The target is a DUF2271 domain-containing protein from Thalassotalea, possibly a single domain of it.

Target sequence: MCKLLAIASLVITASAYAQSPLQLEIAIPRLQVAEYHKPYVAVWLEDQKRNTTQIAVWYDIEMENGKGEEWLADLRQWWRRGGRKLEMPIDGITGATKGPGSHIITLELASLLKNQRSGEYKIRVEASREVGGRELLQIPITLPIKSKDLPISVAGKRELDHITLTIKE

Starting minibinder: SLEEMAREIAELEARLDEMDDELDDLQDEYFAAERSSGGSAEEAERLAARIEALQDRYDALQRELTRAKKNYYNQ

A model of the two together, with the target as the first chain:
């Protein structure tokens, strides 16, 4: 009984560490403006040396002749941190812009970081809206993530309502 | 002139890029101070105040960049 419980605890801990994906909620506000455009959004992970791992890029991917790519540089931090060197589109990363509301991204950190198990990281979310503003939010995390440290929510000022990191159950 | 507008945009972008790096460094210092069990609450509070002040200046400069770009592309 005790050995089985200890094994079950170890398996649960190992399973939680290796198998428990995170969810990132990105809440895009409904703005009352004369000319509304859905924001471009980039989501990426940074380590302490500012190496980046791309997670998502929402832009006008369906505009003719790749014209939607012309505004990607307005995601200024993302662009400078490597976005400008990427060839668009990228399967699994790029997609269309999203309207107001909550949007969920599932994060598999083990896959994203090729099983790097520890360290300090930032999840960064940058939004830029045509004829509008720009905003960058971030959630610092320490790997390995402990469930007691979540959820983490960060409020925005205008272009993003908030972002929230949780453990997917 | 278009050349003067383009120069203004480039200068604003360069200043914003520098402030982005400064903000990143300050935010890293802030989180390190918060996580230390022996860390100074005074240092964390001071860093938070510096971050807020720099973020406000950044936001103002970003609005200038947006206006400058609108003027440039309306030619």
């Amino acid at each position: 009984m005790c050995k089985l419980l200890a094994i079950a605890s170890l398996v649960i801990t190992a399973s939680a560490y290796a198998q428990s994906p995170l969810q990132l909620e990105i809440a895009i506000p409904r703005l009352q403006v004369a000319e509304y455009h859905k924001p471009y959004v980039a989501v990426w992970l940074e380590d302490q040396k500012r190496n980046t791992t791309q997670i998502a890029v929402w832009y006008d991917i369906e505009m003719e002749n790749g014209k939607g790519e012309e505004w990607l540089a307005d995601l200024r931090q993302w662009w400078r941190r490597g976005g400008r060197k990427l060839e668009m589109p990228i399967d699994g990363i790029t997609g269309a812009t999203k309207g107001p509301g909550s949007h969920i991204i599932t994060l598999e950190l083990a896959s994203l970081l090729k099983n790097q198990r520890s360290g300090e990281y930032k999840i960064r979310v940058e939004a830029s809206r045509e004829v509008g503003g720009r905003e960058l939010l971030q959630i610092p995390i320490t790997l390995p993530i402990k469930s007691k440290d979540l959820p983490i929510s960060v409020a925005g000022k205008r272009e993003l309502d908030h972002i929230t990191l949780t453990i997917k159950e | 002139s278009l050349e003067e507008m383009a120069r203004e945009i480039a200068e604003l972008e360069a200043r914003l890029d520098e402030m982005d790096d400064e903000l990143d460094d300050l935010q890293d210092e802030y989180f390190a101070a918060e996580r230390s069990s022996g860390g100074s609450a005074e240092e964390a509070e001071r860093l938070a105040a510096r971050i807020e002040a720099l973020q406000d200046r950044y936001d103002a400069l970003q609005r200038e960049l947006t206006r400058a770009k609108k003027n440039y592309y309306n030619q």

Every structure and binding outcome here is computed, and none has been measured.

## Candidate 1

What do L16F and F31Y do to the starting binder, which serves as the template? They are expected to hurt. In the binder's first helix, Leu16 rests against target Arg76 and Phe31 against target Pro140. Both side chains grow, but the model cannot place this candidate reliably, so the cause is unclear.

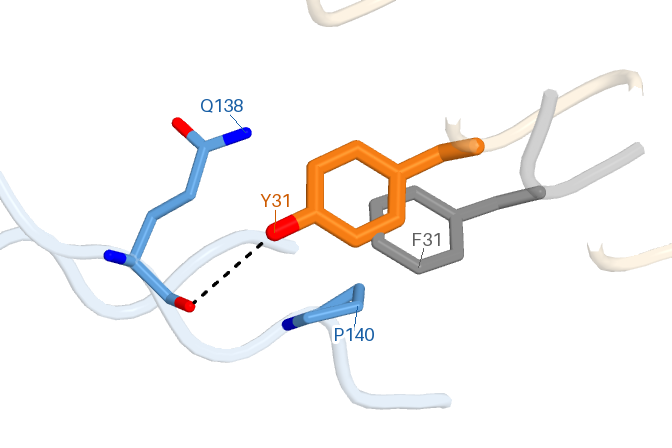
F31Y near target Gln138 and Pro140, with the old side chain gray, the new one orange and target residues blue. In every panel, a dashed line is a polar contact in that particular model; some don't hold up in repeat predictions, and the text doesn't count them.

## Candidate 2

How does the binder fare with D28K and Q62M? Predicted binding suffers, and no dependable arrangement emerges. Gln62, on the second helix, only grazes the target, while Asp28 forms a salt bridge with target Lys122. A lysine there would plausibly turn attraction into repulsion.

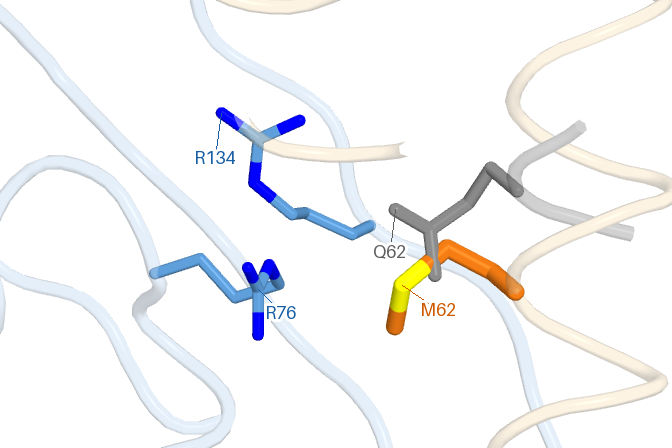
Q62M beside target Arg76 and Arg134.

## Candidate 3

What about L16F, F31R and K70R? This trio is expected to hurt. The original residues lie against target Arg76, Pro140 and Val131, respectively. Arginine may be a poor substitute for a ring against proline, though the placement is too uncertain to tell.

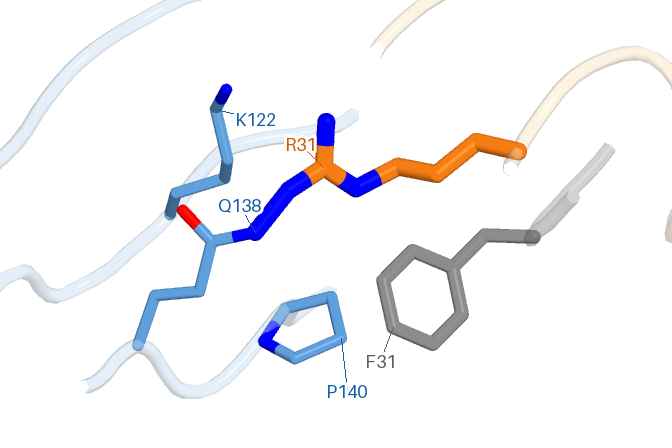
F31R with target Lys122, Gln138 and Pro140.

## Candidate 4

What happens with D21L, D24W and F31Y? The expected effect is harmful, with no trustworthy fit. Binder Asp21 pairs with target Arg80 and Arg81, and Asp24 with Arg81 and Arg124. Greasy replacements cannot offer these arginines a countercharge, a likely cost.

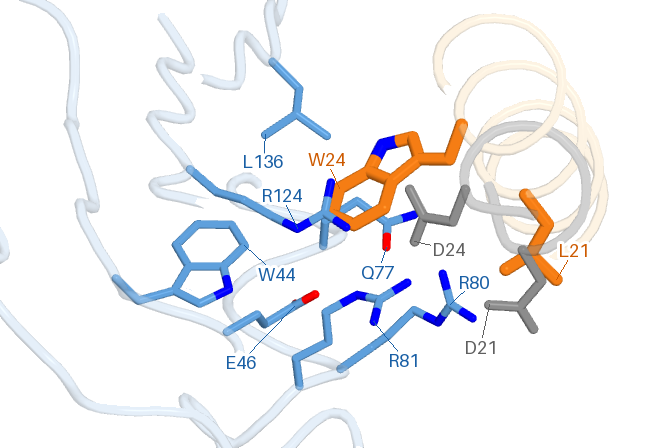
D24W and D21L amid target residues including Arg80, Arg81 and Arg124.

## Candidate 5

Where do D28N, L65Q and K69L lead? They are expected to hurt, leaving the binder's position unresolved. Leu65 only brushes target Arg76, but the other changes remove the charges behind two salt bridges: binder Asp28 to target Lys122, and binder Lys69 to target Asp74.

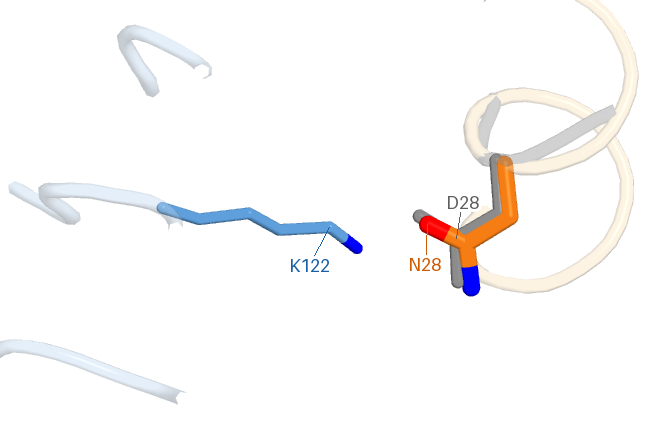
D28N, laid onto the earlier design's pose, near target Lys122.

## Candidate 6

What comes of E13K, F31Y and R35M? Binding is predicted to weaken, without a convincing complex. Methionine cannot keep binder Arg35's salt bridge to target Glu120, and Lys13 would bring positive charge near target Arg76. Either could contribute, as could the tyrosine.

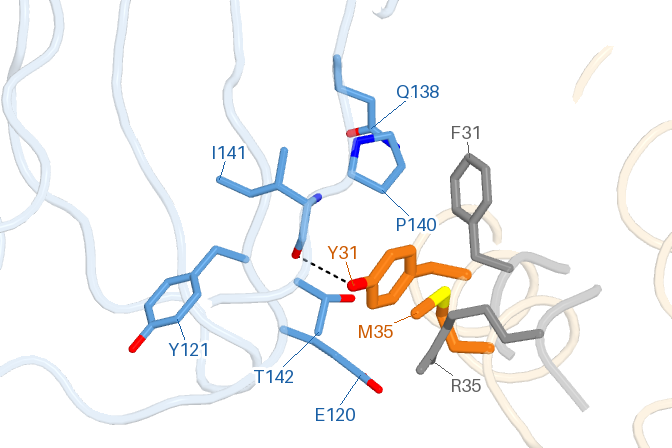
F31Y and R35M near target residues including Glu120 and Pro140.

## Candidate 7

How do D17N and E29R play out? The pair is expected to hurt, and the model finds no reliable placement. Binder Glu29 has no lasting target contact, whereas Asp17 bridges target Arg76 and Arg80. Both changes make the binder less negative, which may suit this arginine-rich surface poorly.

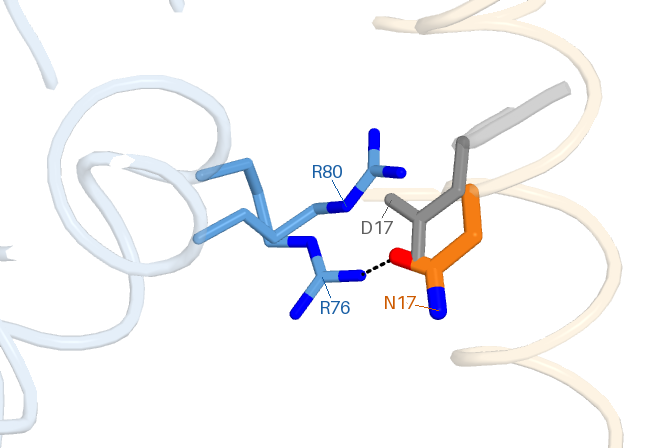
D17N facing target Arg76 and Arg80.

## Candidate 8

What is the effect of F31V and D59E? Little difference is expected, and the template stays. Binder Val31 still meets target Pro140, and Glu59 preserves the salt bridge to target Lys157. Each replacement seems able to do its predecessor's job.

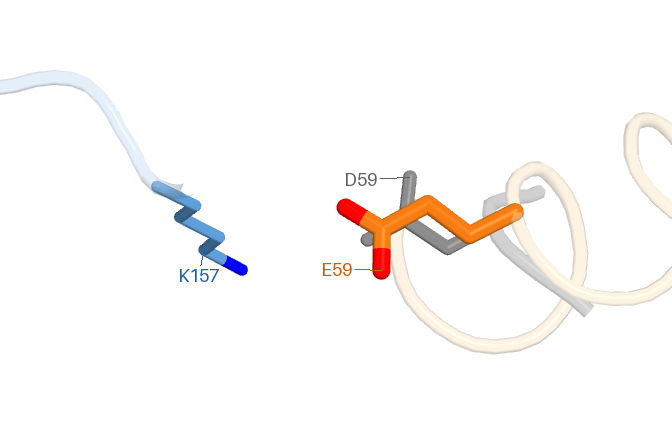
D59E beside target Lys157.

## Candidate 9

What does D25E do alone? It is expected to neither help nor hurt, and is not kept. Binder position 25 loses its salt bridge to target Arg50. The binder shifts, and new contacts, including one from its Glu52 to target Lys157, may offset the losses.

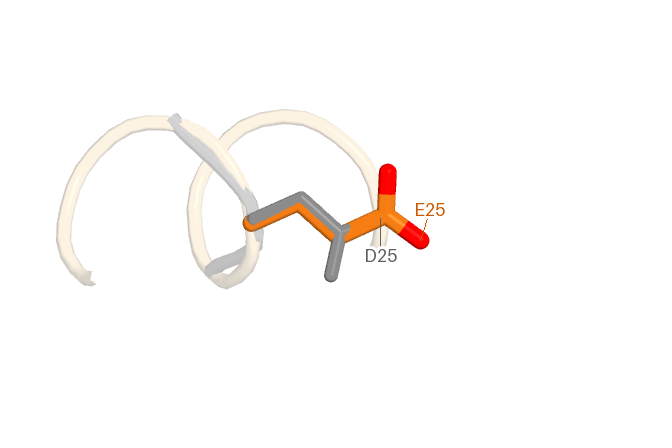
D25E, with the old binder laid onto the new pose and no target residue close enough to draw.

## Candidate 10

How do E13Q, D21G and D24E fare? They are expected to hurt, and the binding geometry becomes uncertain. Position 24 stays acidic, but two other acids disappear, including Asp21, the partner of target Arg80 and Arg81. Glycine may also loosen the first helix.

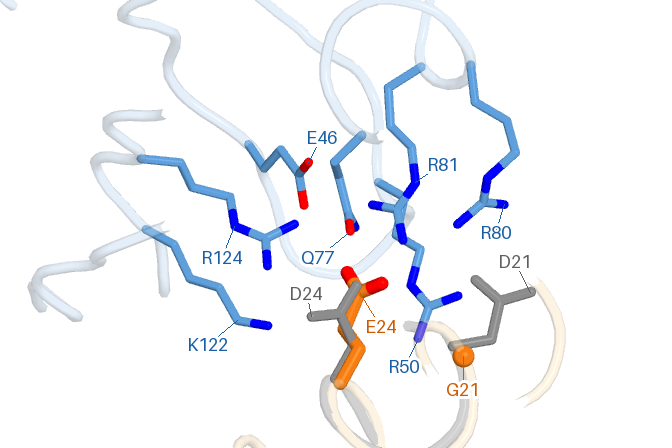
D24E and D21G, laid onto the earlier design's pose, near target residues including Arg80, Arg81 and Arg124.

## Candidate 11

What follows from F31M, D59S and K69E? The prediction worsens, with no credible docking. Methionine replaces the ring against target Pro140, and serine gives up the salt bridge to target Lys157. Binder Glu69 would face target Asp74 with a like charge, a plausible liability.

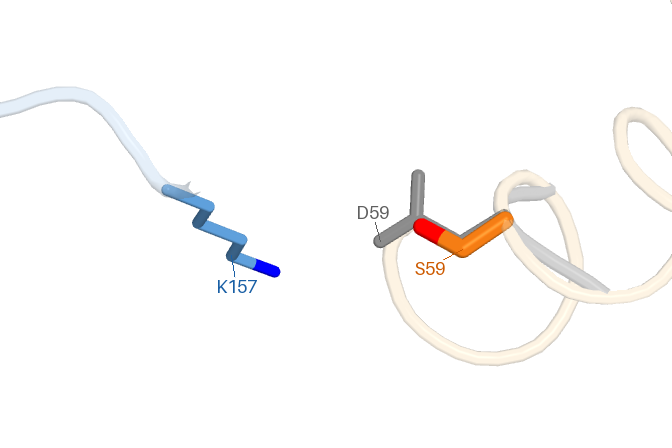
D59S, laid onto the earlier design's pose, near target Lys157.

## Candidate 12

What do D24E and Q62F bring? They are expected to help greatly, and this candidate becomes the template. Where Gln62 hardly reached the target, Phe62 lies against its Asp74, Ser128, Gly132, Gly133 and Arg134. Glycines leave backbone exposed, which probably suits a flat ring.

Binder Glu24 keeps the salt bridges to target Arg81 and Arg124 and adds one to Arg50. The binder shifts, losing some links from its Asp21, Asp25 and Gln27. Neither change is tested alone, so they share the credit.

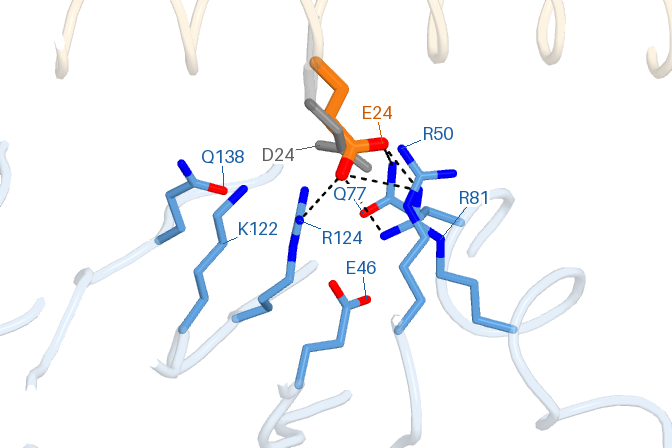
D24E among target residues including Arg50, Arg81 and Arg124.

## Candidate 13

How does the new template take D28E and Q55Y? These are expected to hurt. Binder Glu28 pairs with target Arg50 instead of Lys122, and position 55 moves its hydrogen bond from the backbone of target Arg134 to that of Leu136. Binder Asp17 also loses hold of target Arg80, which may add to the decline.

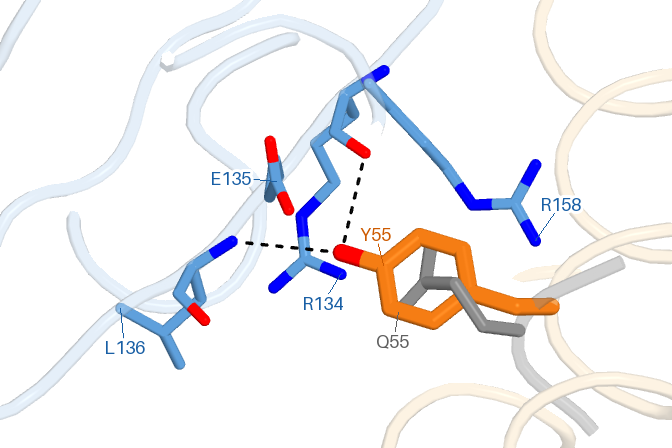
Q55Y near target Arg134, Glu135, Leu136 and Arg158.

## Candidate 14

What does D20Q do by itself? It is expected to help a great deal, giving the next template. In the current template, binder Asp20 forms salt bridges with target Arg80 and Arg134 and a hydrogen bond with Gln77. Gln20 instead makes a hydrogen bond to Arg134.

Elsewhere, binder Thr66 gains contact with target Val131, including its backbone. Binder Glu24 loses its bridges to target Arg50 and Arg81 but escapes the like-charged Glu46. A neutral amide may let the helices seat better, though the contacts do not fully explain so large a gain.

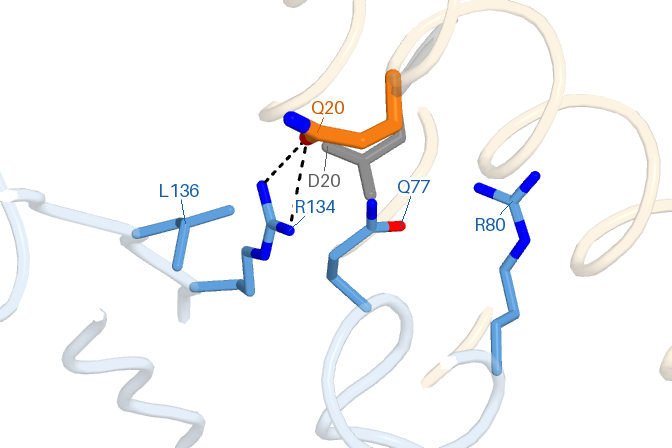
D20Q with target Gln77, Arg80, Arg134 and Leu136.

## Candidate 15

What happens with D17Y and R63H? They are expected to hurt badly, and no reliable complex forms in the model. Binder Arg63 only skims target Gln-free backbone at Gly132, while Asp17 pairs with target Arg76 and Arg80. Losing that acid is the likelier cause, consistent with the candidate carrying D17N, though neither isolates it.

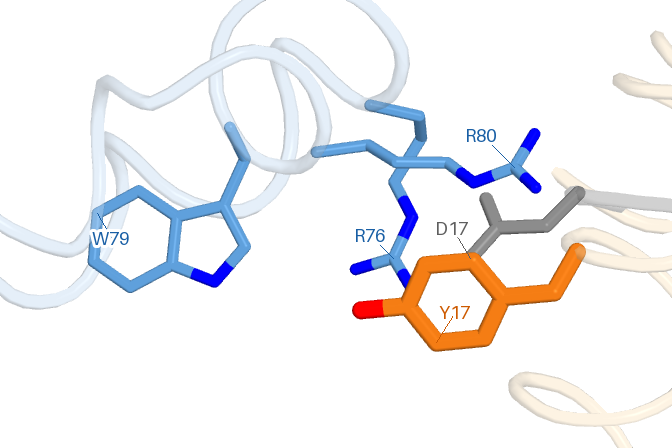
D17Y beside target Arg76, Trp79 and Arg80.

## Candidate 16

How do F31Y and T66S compare with the template? Predicted binding is about level, so neither is adopted here. Binder Tyr31 rests on target Pro140, where Phe31 now only grazes Gln138, so tyrosine appears tolerable in this setting. Binder Ser66 loses threonine's packing against target Val131 but keeps the hydrogen bond to its backbone.

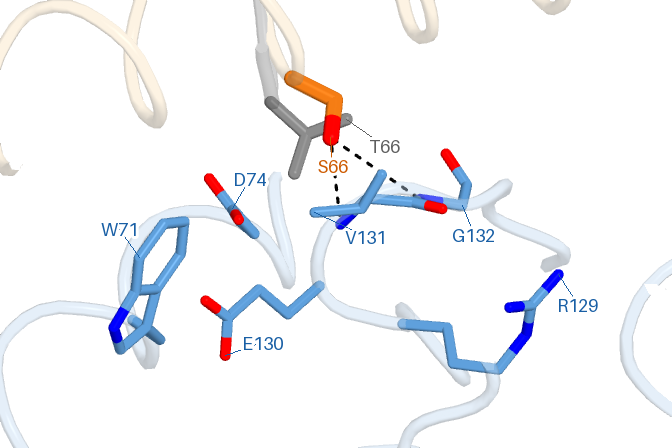
T66S near target residues including Glu130, Val131 and Gly132.

## Candidate 17

What do D59N, T66S and Y73L do together? They are expected to help, and all three are kept. At binder position 59, a salt bridge with target Arg158 gives way to a hydrogen bond with the backbone of Arg134. Binder Gln55 gains a hydrogen bond to Arg158.

Ser66 still holds the backbone of target Val131, and Leu73 covers target Glu70 and Trp71 as tyrosine did. The new backbone bond may secure the second helix, but no single change can be credited.

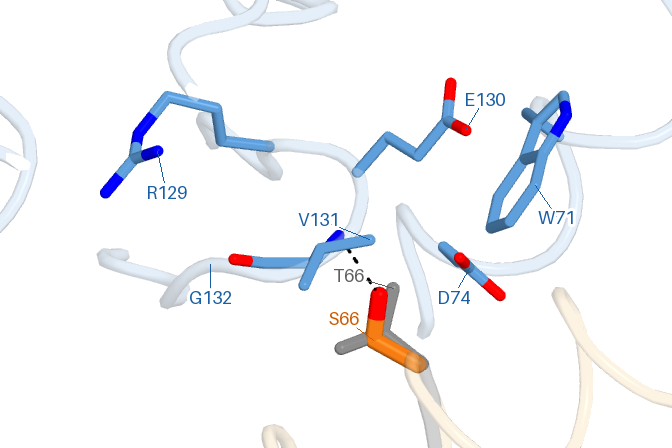
T66S with target residues including Trp71, Asp74 and Val131.

## What does this target want from a binder?

Candidate 17 is the best design overall. It carries D20Q, D24E, D59N, Q62F, T66S and Y73L, and is predicted to bind far better than the start.

Final sequence: SLEEMAREIAELEARLDEMQDELEDLQDEYFAAERSSGGSAEEAERLAARIEALQDRYNALFRELSRAKKNYLNQ

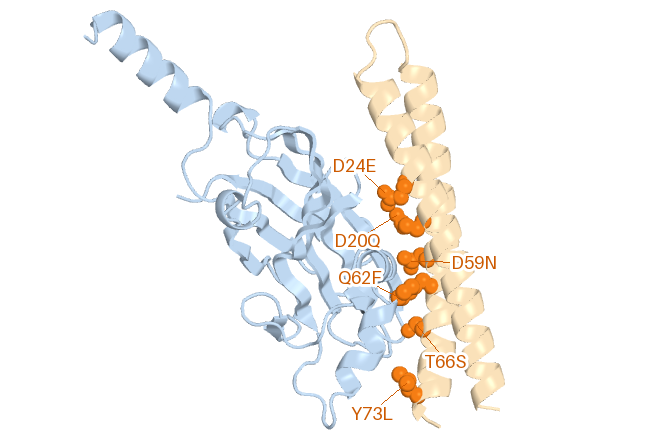
The final complex, with the target pale blue, the binder pale orange and side chains that differ from the start as orange spheres.

On the binder's first helix, the predictions favor acids facing the target's positive charges: Glu13 and Asp17 at Arg76, Asp17 and Asp21 at Arg80, Glu24 at Arg124, and Asp28 at Lys122. Position 20 does better as neutral glutamine. Position 31, by target Pro140, accepts phenylalanine, valine or tyrosine in some settings.

On the second helix, they favor a design with an aromatic ring at 62 over target Gly132 and Gly133, and small polar residues at 59 and 66 that bond to the target's backbone. Binder Glu52 and Asp56 meet target Arg158, Lys69 pairs with target Asp74, Lys70 pairs with target Glu35 and Glu130, and Leu73 covers target Trp71.

The predictions argue against removing or reversing the charges at binder positions 17, 21, 24, 28 and 69, although those changes are only tested alongside others. More salt bridges are not always better: the one large predicted gain from a single change comes from giving some up.